Designing a minibinder for an Idiomarina Vgr protein

The target is the Rhs element Vgr protein from Idiomarina, possibly just one domain of it. The site is a largely hydrophobic surface of strands, helices and loops, addressed by a 74-residue minibinder. All structures and binding changes here are computed predictions, not experimental observations.

Target sequence: MYQAIELYGSAVTNISAAQLPLRASPTFVYCSTAECYQSFGGGNERAISYPFLGTVIAPESWQRYITQHELVHWFQFYEIGPVSTMMKPEWFREGMAYVYSNAPESDIPEHYLPMMVKYDEWHSDKSWSEIVQDAGDL

Starting binder: NPFNEDLVIVAAPPPPVLPERAEPLEEELRPGLADFDPEFLEEYLERMRKFSKALVAAIEEQEEARLEEERERQ

This is the structural model for those sequences.
């Protein structure tokens, strides 16, 4: 219990320090067992976010950067919309999420590294409102 | 109640409010995704329904435990 509350609070603090504008505080469910994770719809993923309902975190995924990663998806859902987000290219969705997660390099699967670079190049010189507007062209 | 040892729910601000229901979100998602990737859509909606049902049950259990503690203090 205490560990999950600390993870969530510090993840929100880091996201705020990066100035990512979250409109709301989504509900996070931190499962300590695989059975809990499966009961919340979990499978082989480390976490799953359901737009406007909440996020479930797998028992092996109690790391701050995973919570930060899912909070970026919540920004995408709120600002771009759930359907529009899901139809965006993976480099946009996951590149943004990894860039702002502060994941340790050793924990980033190699195939996401070029996606992070592509996101960084694409958003350079854009404000957050420009990012949301220009995502409409992707 | 120790029966909820398997999970921690974090929501802020946290009054004991039932979460949003899955049905309105399904109505929003289905028209947009049905032609794009229908197999993904149906799996995702099933997972979403599981999440919603499990979250409501967990919140109701926590509220029952809270009310029982209050009765024991009276």
């Amino acid at each position: 219990m205490y560990q999950a509350i600390e993870l969530y609070g510090s993840a929100v603090t880091n996201i705020s320090a990066a100035q990512l504008p979250l409109r709301a505080s989504p509900t996070f469910v931190y499962c300590s067992t695989a059975e809990c994770y499966q009961s919340f719809g979990g499978g082989n993923e480390r976490a799953i976010s359901y737009p406007f309902l909440g996020t479930v975190i797998a028992p092996e995924s109690w790391q701050r950067y995973i919570t930060q990663h899912e909070l970026v998806h919540w920004f995408q859902f709120y600002e771009i919309g759930p359907v529009s987000t899901m139809m965006k290219p993976e480099w946009f969705r996951e590149g943004m999420a990894y860039v702002y997660s502060n994941a340790p390099e050793s924990d980033i699967p190699e195939h996401y590294l070029p996606m992070m670079v592509k996101y960084d190049e694409w958003h350079s010189d854009k404000s957050w409102s420009e990012i949301v507007q220009d995502a409409g062209d992707l | 109640n120790p029966f909820n040892e398997d999970l921690v729910i974090v929501a802020a601000p946290p009054p004991p409010v039932l979460p949003e229901r899955a049905e309105p979100l399904e109505e929003e998602l289905r028209p947009g995704l049905a032609d794009f990737d229908p197999e993904f859509l149906e799996e995702y909606l099933e997972r979403m329904r599981k999440f919603s049902k499990a979250l409501v049950a967990a919140i109701e259990e926590q509220e029952e435990a809270r009310l029982e503690e209050e009765r024991e203090r009276q």

A binder strand pairs with the target's backbone at Phe28 and Tyr30. The binder's first helix lies against target Pro51, Pro82, Val83 and Met86, and its second covers target Phe40, Tyr50 and their neighbours. Every substitution is in the binder, and each variant is compared with the template, the best design up to that point.

1. Q: Binder Ile9, in the strand, only grazes target residues 27–29, while Leu33, in the first helix, rests on target Val83 and Met86. Does Ile9Val + Leu33Met make a better or a worse binder? A: A worse one, as predicted, so the template stays. Val9 remains peripheral. Met33 keeps Val83 but loses Met86, and binder Leu29 leaves target Pro82. Flexible methionine may fill this patch less snugly, though either substitution could be responsible.

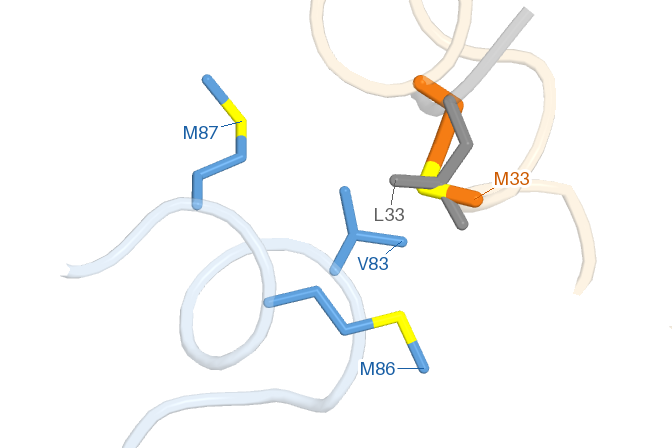
Leu33Met near target Val83, Met86 and Met87, with the old side chain gray, the new one orange and target residues blue. In every panel, a dashed line is a polar contact in that particular model; the text counts only contacts that most of the models share.

2. Q: Does Leu33Pro, replacing that same contact with target Val83 and Met86, strengthen binding? A: No, predicted binding gets weaker. The binder shifts, Pro33 meets target Met87 and Lys88 instead, and binder Leu29 loses target Pro82 and Met86. Proline lacks leucine's reach and a backbone NH, so it probably disturbs both packing and helix.

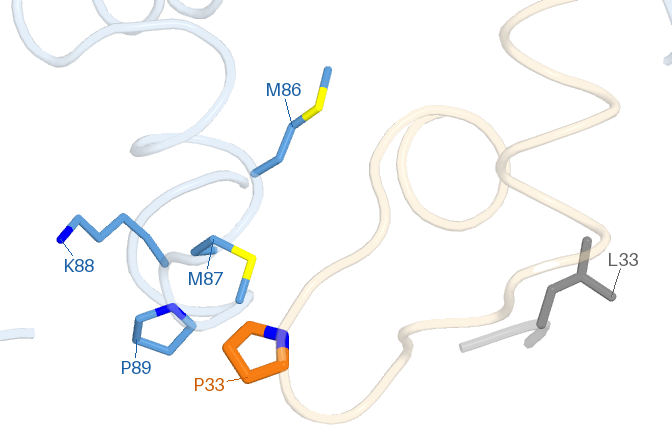
Leu33Pro with target Met86, Met87, Lys88 and Pro89, the old binder overlaid on the new pose.

3. Q: Binder Asp6, in a loop, hydrogen-bonds through its backbone to target Ser32 and touches Thr33. Should I expect Asp6Asn to leave binding intact, or change it? A: Expect it to stay intact; the template is unchanged. Asn6 makes the same contacts. Since the hydrogen bonds use the binder's backbone, the negative charge appears dispensable.

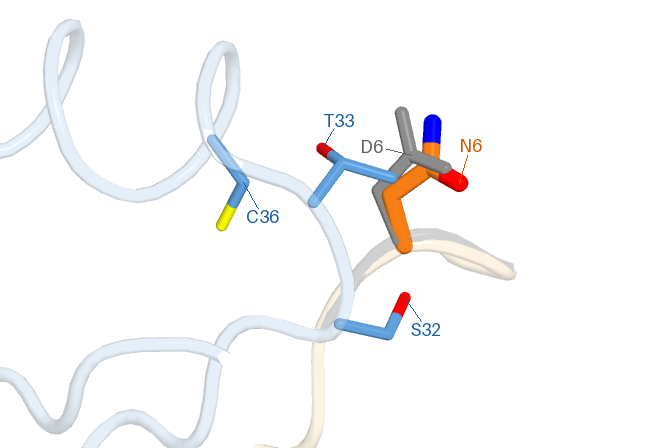
Asp6Asn beside target Ser32, Thr33 and Cys36.

4. Q: In the strand, binder Val10 sits against target Ile5, Tyr8 and Tyr30 and pairs with the Phe28 backbone. Met48, in the second helix, touches target Tyr50 and Leu53. Is Val10Ile + Met48Ile better or worse? A: Neither; predicted binding stays comparable, and the pair is not kept. Ile10 preserves valine's contacts, as suits another β-branched strand residue. Binder Ile48 holds only Tyr50, and binder Phe51 loses target Thr55, apparently at little net cost.

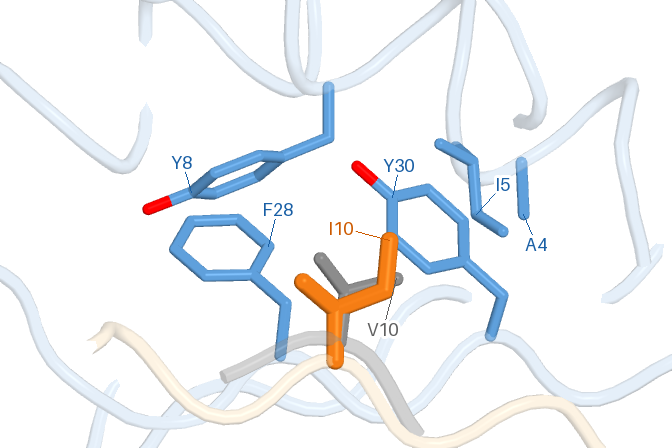
Val10Ile among target Ala4, Ile5, Tyr8, Phe28 and Tyr30.

5. Q: In the second helix, binder Arg47 forms a salt bridge with target Glu45 and lies against Gly41, Ile48 and Tyr50. Binder Leu55 brushes target Thr27, Val29, Phe40 and Leu53. Does Arg47Trp + Leu55Met strengthen binding? A: No, predicted binding gets far weaker, and the binder cannot be placed reliably. Tryptophan cannot form the salt bridge and may be too bulky here, but its effect cannot be separated from that of Met55.

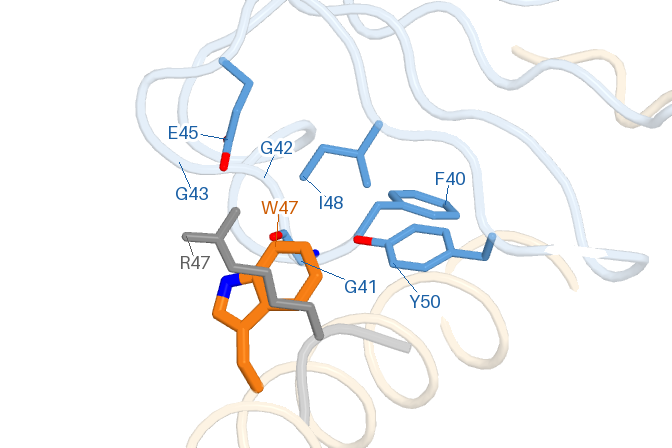
Arg47Trp near target Phe40, Gly41, Glu45, Ile48 and Tyr50, the variant overlaid on the earlier pose.

6. Q: Binder Tyr44, in the second helix, hydrogen-bonds to the backbone of target Ser49 and nestles against Tyr50, Pro51 and Met86. Should I expect Tyr44His to leave binding intact, or change it? A: Expect a change for the worse. His44 makes no lasting target contact, and target Met86 trades binder Leu29 for Phe36. The smaller, more polar ring probably cannot span the distance that tyrosine and its hydroxyl cover.

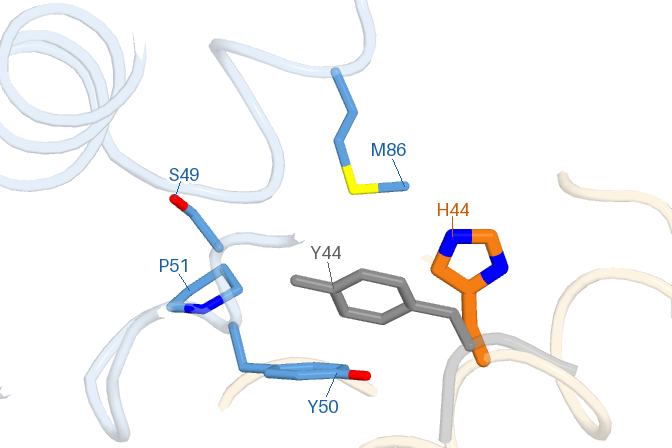
Tyr44His near target Ser49, Tyr50, Pro51 and Met86.

7. Q: Binder Leu33 covers target Val83 and Met86, and Phe36, in the following loop, touches target Met87. Does Leu33Ser + Phe36Ser give a better or a worse binder? A: A worse binder is predicted. Neither serine stays in contact, the pose moves, and binder Leu29 loses target Pro82 and Met86. Small polar side chains seem ill suited to this greasy patch, though each one's share is unknown.

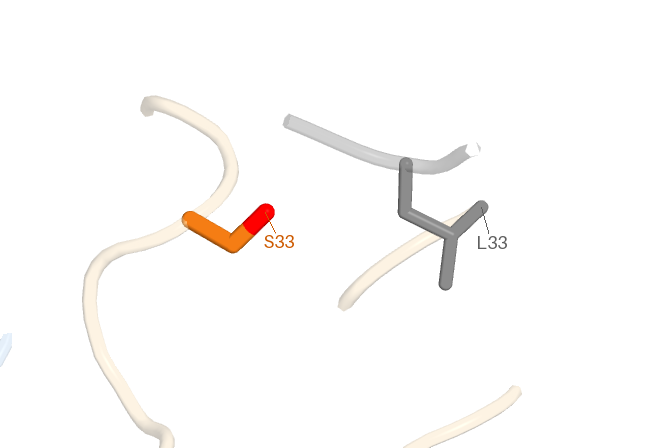
Leu33Ser, the old binder overlaid on the new pose, with no target residue near enough to draw.

8. Q: Binder Met48 touches target Tyr50 and Leu53. Does Met48Ile alone strengthen binding? A: No, predicted binding stays about the same, and so does the template. Binder Ile48 again keeps Tyr50 and gives up Leu53, while binder Leu29 loses target Pro82. Either hydrophobic side chain seems adequate here.

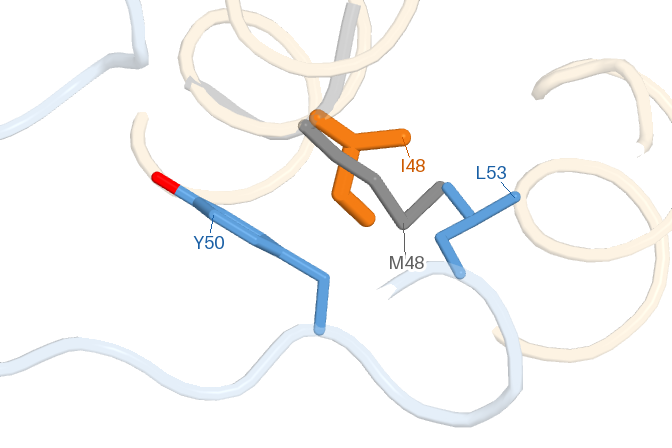
Met48Ile beside target Tyr50 and Leu53.

9. Q: Binder Glu28, in the first helix, just skims target Pro82 and Val83. Should I expect Glu28Asp to leave binding intact, or change it? A: Expect a change for the worse. Asp28 has no stable contact, the binder shifts, and binder Asp6 and Leu29 lose target Thr33 and Pro82, respectively. The charge is unchanged, so aspartate's shorter reach or lower helix propensity may be the cause.

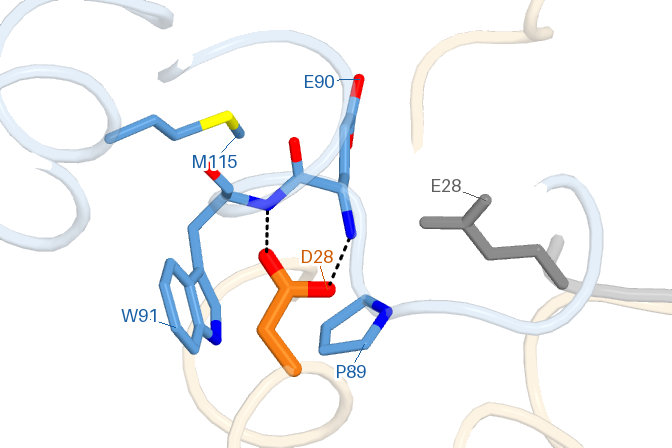
Glu28Asp with target Pro89, Glu90, Trp91 and Met115, the old binder overlaid on the new pose.

10. Q: Binder Val10 lies against target Ile5, Tyr8 and Tyr30, while Glu20, in the first helix, hardly reaches target Phe52 and Leu53. Is Val10Ile + Glu20Gln better or worse? A: Neither; it is predicted to be comparable and is not adopted. Ile10 keeps the backbone pairing and adds target Ala4, while Gln20 only grazes Leu53. The site seems to have room for the extra methyl group without rewarding it.

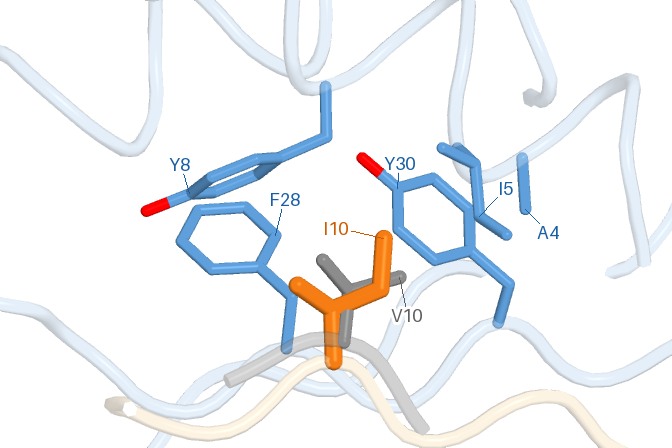
Val10Ile with target Ala4, Ile5, Tyr8, Phe28 and Tyr30.

11. Q: Binder Phe51, in the second helix, is surrounded by target Val29, Phe40, Tyr50, Leu53, Gly54, Thr55 and Val56. Does Phe51Leu strengthen binding? A: No, predicted binding gets far weaker, and no dependable pose emerges. Leucine is hydrophobic too, but probably cannot fill a pocket that suits a broad aromatic ring.

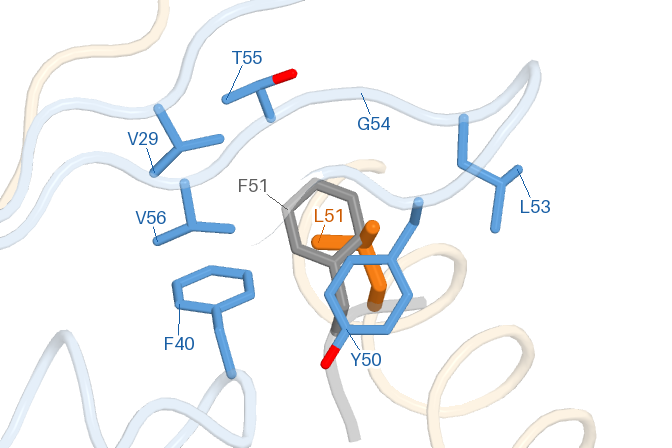
Phe51Leu with target Val29, Phe40, Tyr50 and Leu53 through Val56.

12. Q: Binder Ala11, in the loop after the strand, scarcely touches target Thr27. Should I expect Ala11Asn to leave binding intact, or change it? A: Expect a change for the better; this variant becomes the template. Asn11 hydrogen-bonds to target Tyr8 and the Pro26 backbone, and its own backbone bonds to Thr27. It also fits against Tyr8, Ser25 and Pro26. The short amide likely satisfies polar groups that alanine cannot reach.

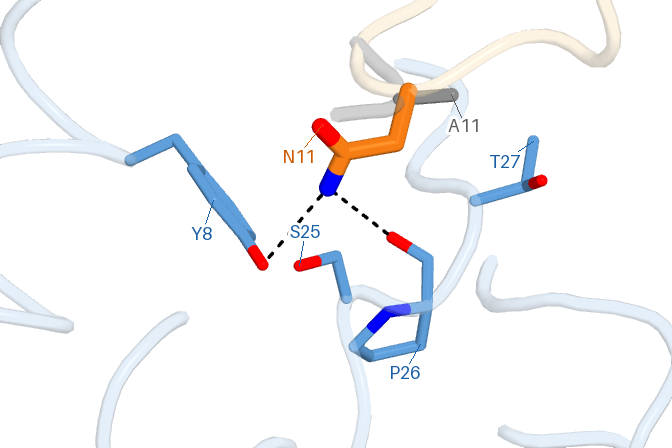
Ala11Asn among target Tyr8, Ser25, Pro26 and Thr27.

13. Q: Binder Arg21, in the first helix, only brushes target Leu53, and Met48 touches target Tyr50 and Leu53. Does Arg21Ile + Met48Ile make a better or a worse binder? A: A better one, as predicted, and both substitutions join Asn11 in the template. Ile21 settles on target Phe52 and Leu53, while binder Ile48 holds Tyr50. Binder Leu25 trades target Leu53 for Pro82, Glu28 gains target Pro82 and Val83, and Leu29 loses target Met86. Met48Ile alone was neutral earlier, which points to the new hydrophobic contact at 21, but Arg21Ile is not tested by itself.

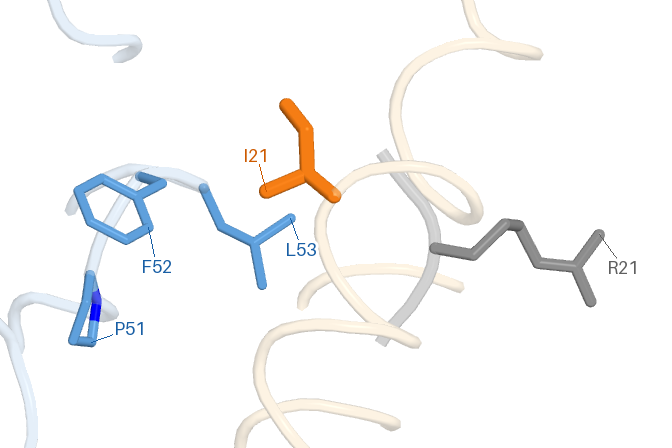
Arg21Ile near target Pro51, Phe52 and Leu53, the old binder overlaid on the new pose.

14. Q: Binder Glu28 now rests on target Pro82 and Val83. Does Glu28Lys strengthen binding? A: No, predicted binding gets weaker. Lys28 keeps only Pro82. Binder Leu29 moves from target Pro82 to Met86 and Tyr44 gains target Pro51, but Leu33 loses target Val83 and Phe36 loses Met86. Glutamate has no salt bridge to the target here, so altered seating of the helix is a likelier explanation than a lost charge pair.

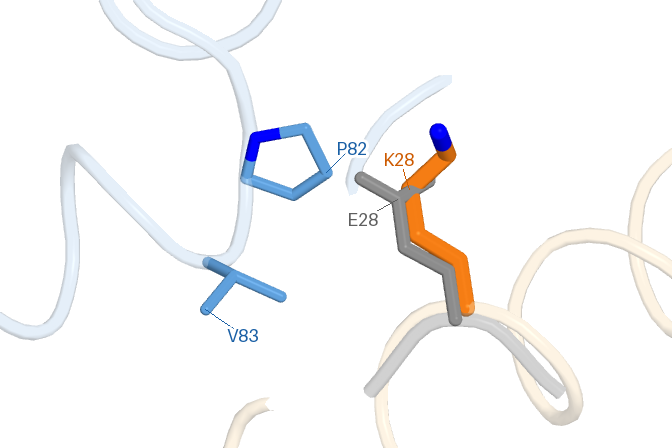
Glu28Lys beside target Pro82 and Val83.

15. Q: Should I expect Glu28Ala, at the same contact with target Pro82 and Val83, to leave binding intact, or change it? A: Expect a change for the worse. Ala28 merely grazes Val83, and the surrounding contacts rearrange as they do with lysine. Alanine favors helices, so helix propensity alone cannot explain this position. Glutamate's particular length and polarity may seat the helix best.

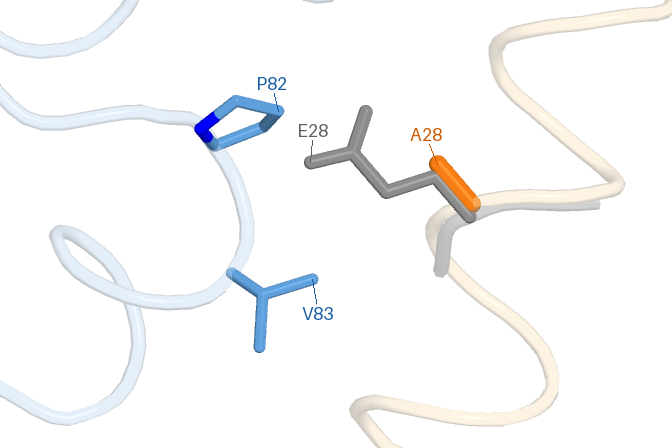
Glu28Ala beside target Pro82 and Val83.

16. Q: Binder Ile9 skims target Thr27 and Phe28, and loop residue Asp37 has no regular target partner. Is Ile9Leu + Asp37Phe better or worse? A: Worse, by prediction. Leu9 reaches target Val29, Phe37 reaches Met86 and Met87, and binder Asn11 presses on target Tyr8. However, binder Ala22 loses target Leu53, and Leu25 and Glu28 lose target Pro82. The gains may come at the first helix's expense, but the contacts do not show which substitution is responsible.

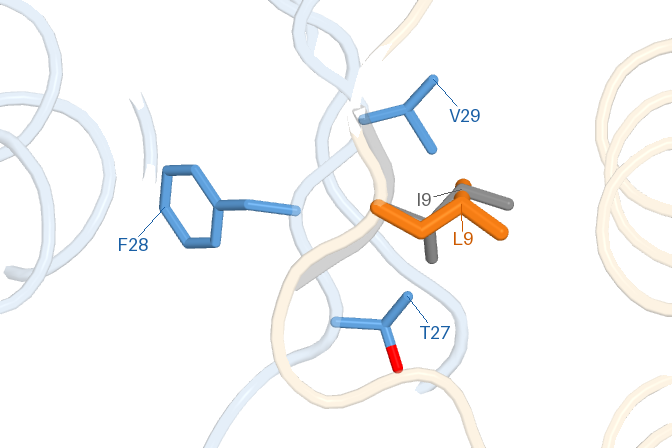
Ile9Leu near target Thr27, Phe28 and Val29.

17. Q: Binder Ile9 lightly touches target Thr27 and Phe28, while Phe51 fills the pocket lined by target Val29, Phe40, Tyr50 and residues 53–56. Does Ile9Met + Phe51Val strengthen binding? A: No, predicted binding gets far weaker. Met9 gains target Thr27 and Val29, but Val51 retains only Phe40 and Tyr50. Binder Ile48 and Leu55 pick up target Leu53, while first-helix contacts are reshuffled. An underfilled pocket would agree with the Phe51Leu result, although Met9 may contribute.

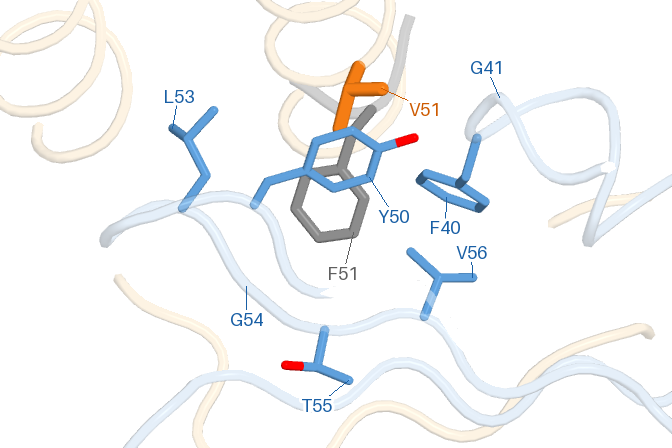
Phe51Val with target Phe40, Gly41, Tyr50 and Leu53 through Val56.

The best design overall is the template from variant 13, carrying Ala11Asn + Arg21Ile + Met48Ile. It is predicted to bind far better than the starting binder, with a confidently modelled interface.

Final binder: NPFNEDLVIVNAPPPPVLPEIAEPLEEELRPGLADFDPEFLEEYLERIRKFSKALVAAIEEQEEARLEEERERQ

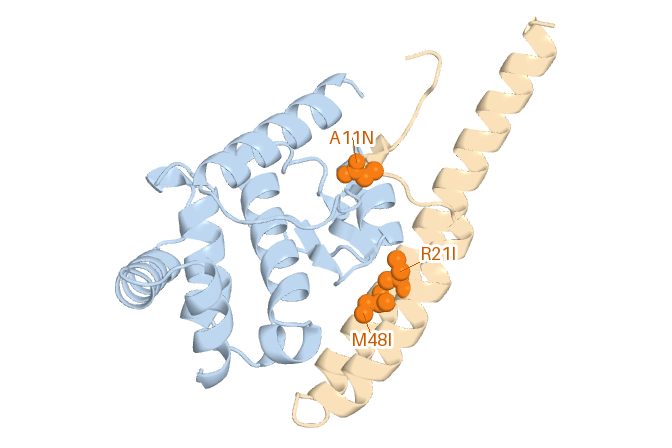
The final complex, with the target pale blue, the binder pale orange and side chains that differ from the start as orange spheres.

What does this target want from a binder? The predictions favor an aromatic anchor at binder position 51, filling the pocket between target Phe40 and Tyr50. Along the same helix, they favor Tyr44 reaching the target's Ser49 backbone and, less certainly, Arg47 pairing with target Glu45. Position 48 accepts methionine or isoleucine.

On the binder's strand, they favor backbone pairing with target Phe28 and Tyr30, valine or isoleucine at 10, and then asparagine at 11 to bond with target Tyr8 and Pro26. Around the binder's first helix, they favor glutamate at 28, hydrophobic Leu33 and Phe36 over target Val83, Met86 and Met87, and probably isoleucine at 21 against target Phe52 and Leu53.

The predictions argue against smaller aliphatic side chains at binder position 51, histidine at 44, proline at 33, serines at 33 and 36 together, and aspartate, lysine or alanine at 28. Added hydrophobic contact is not enough in itself, especially when the first helix loses its hold around target Pro82.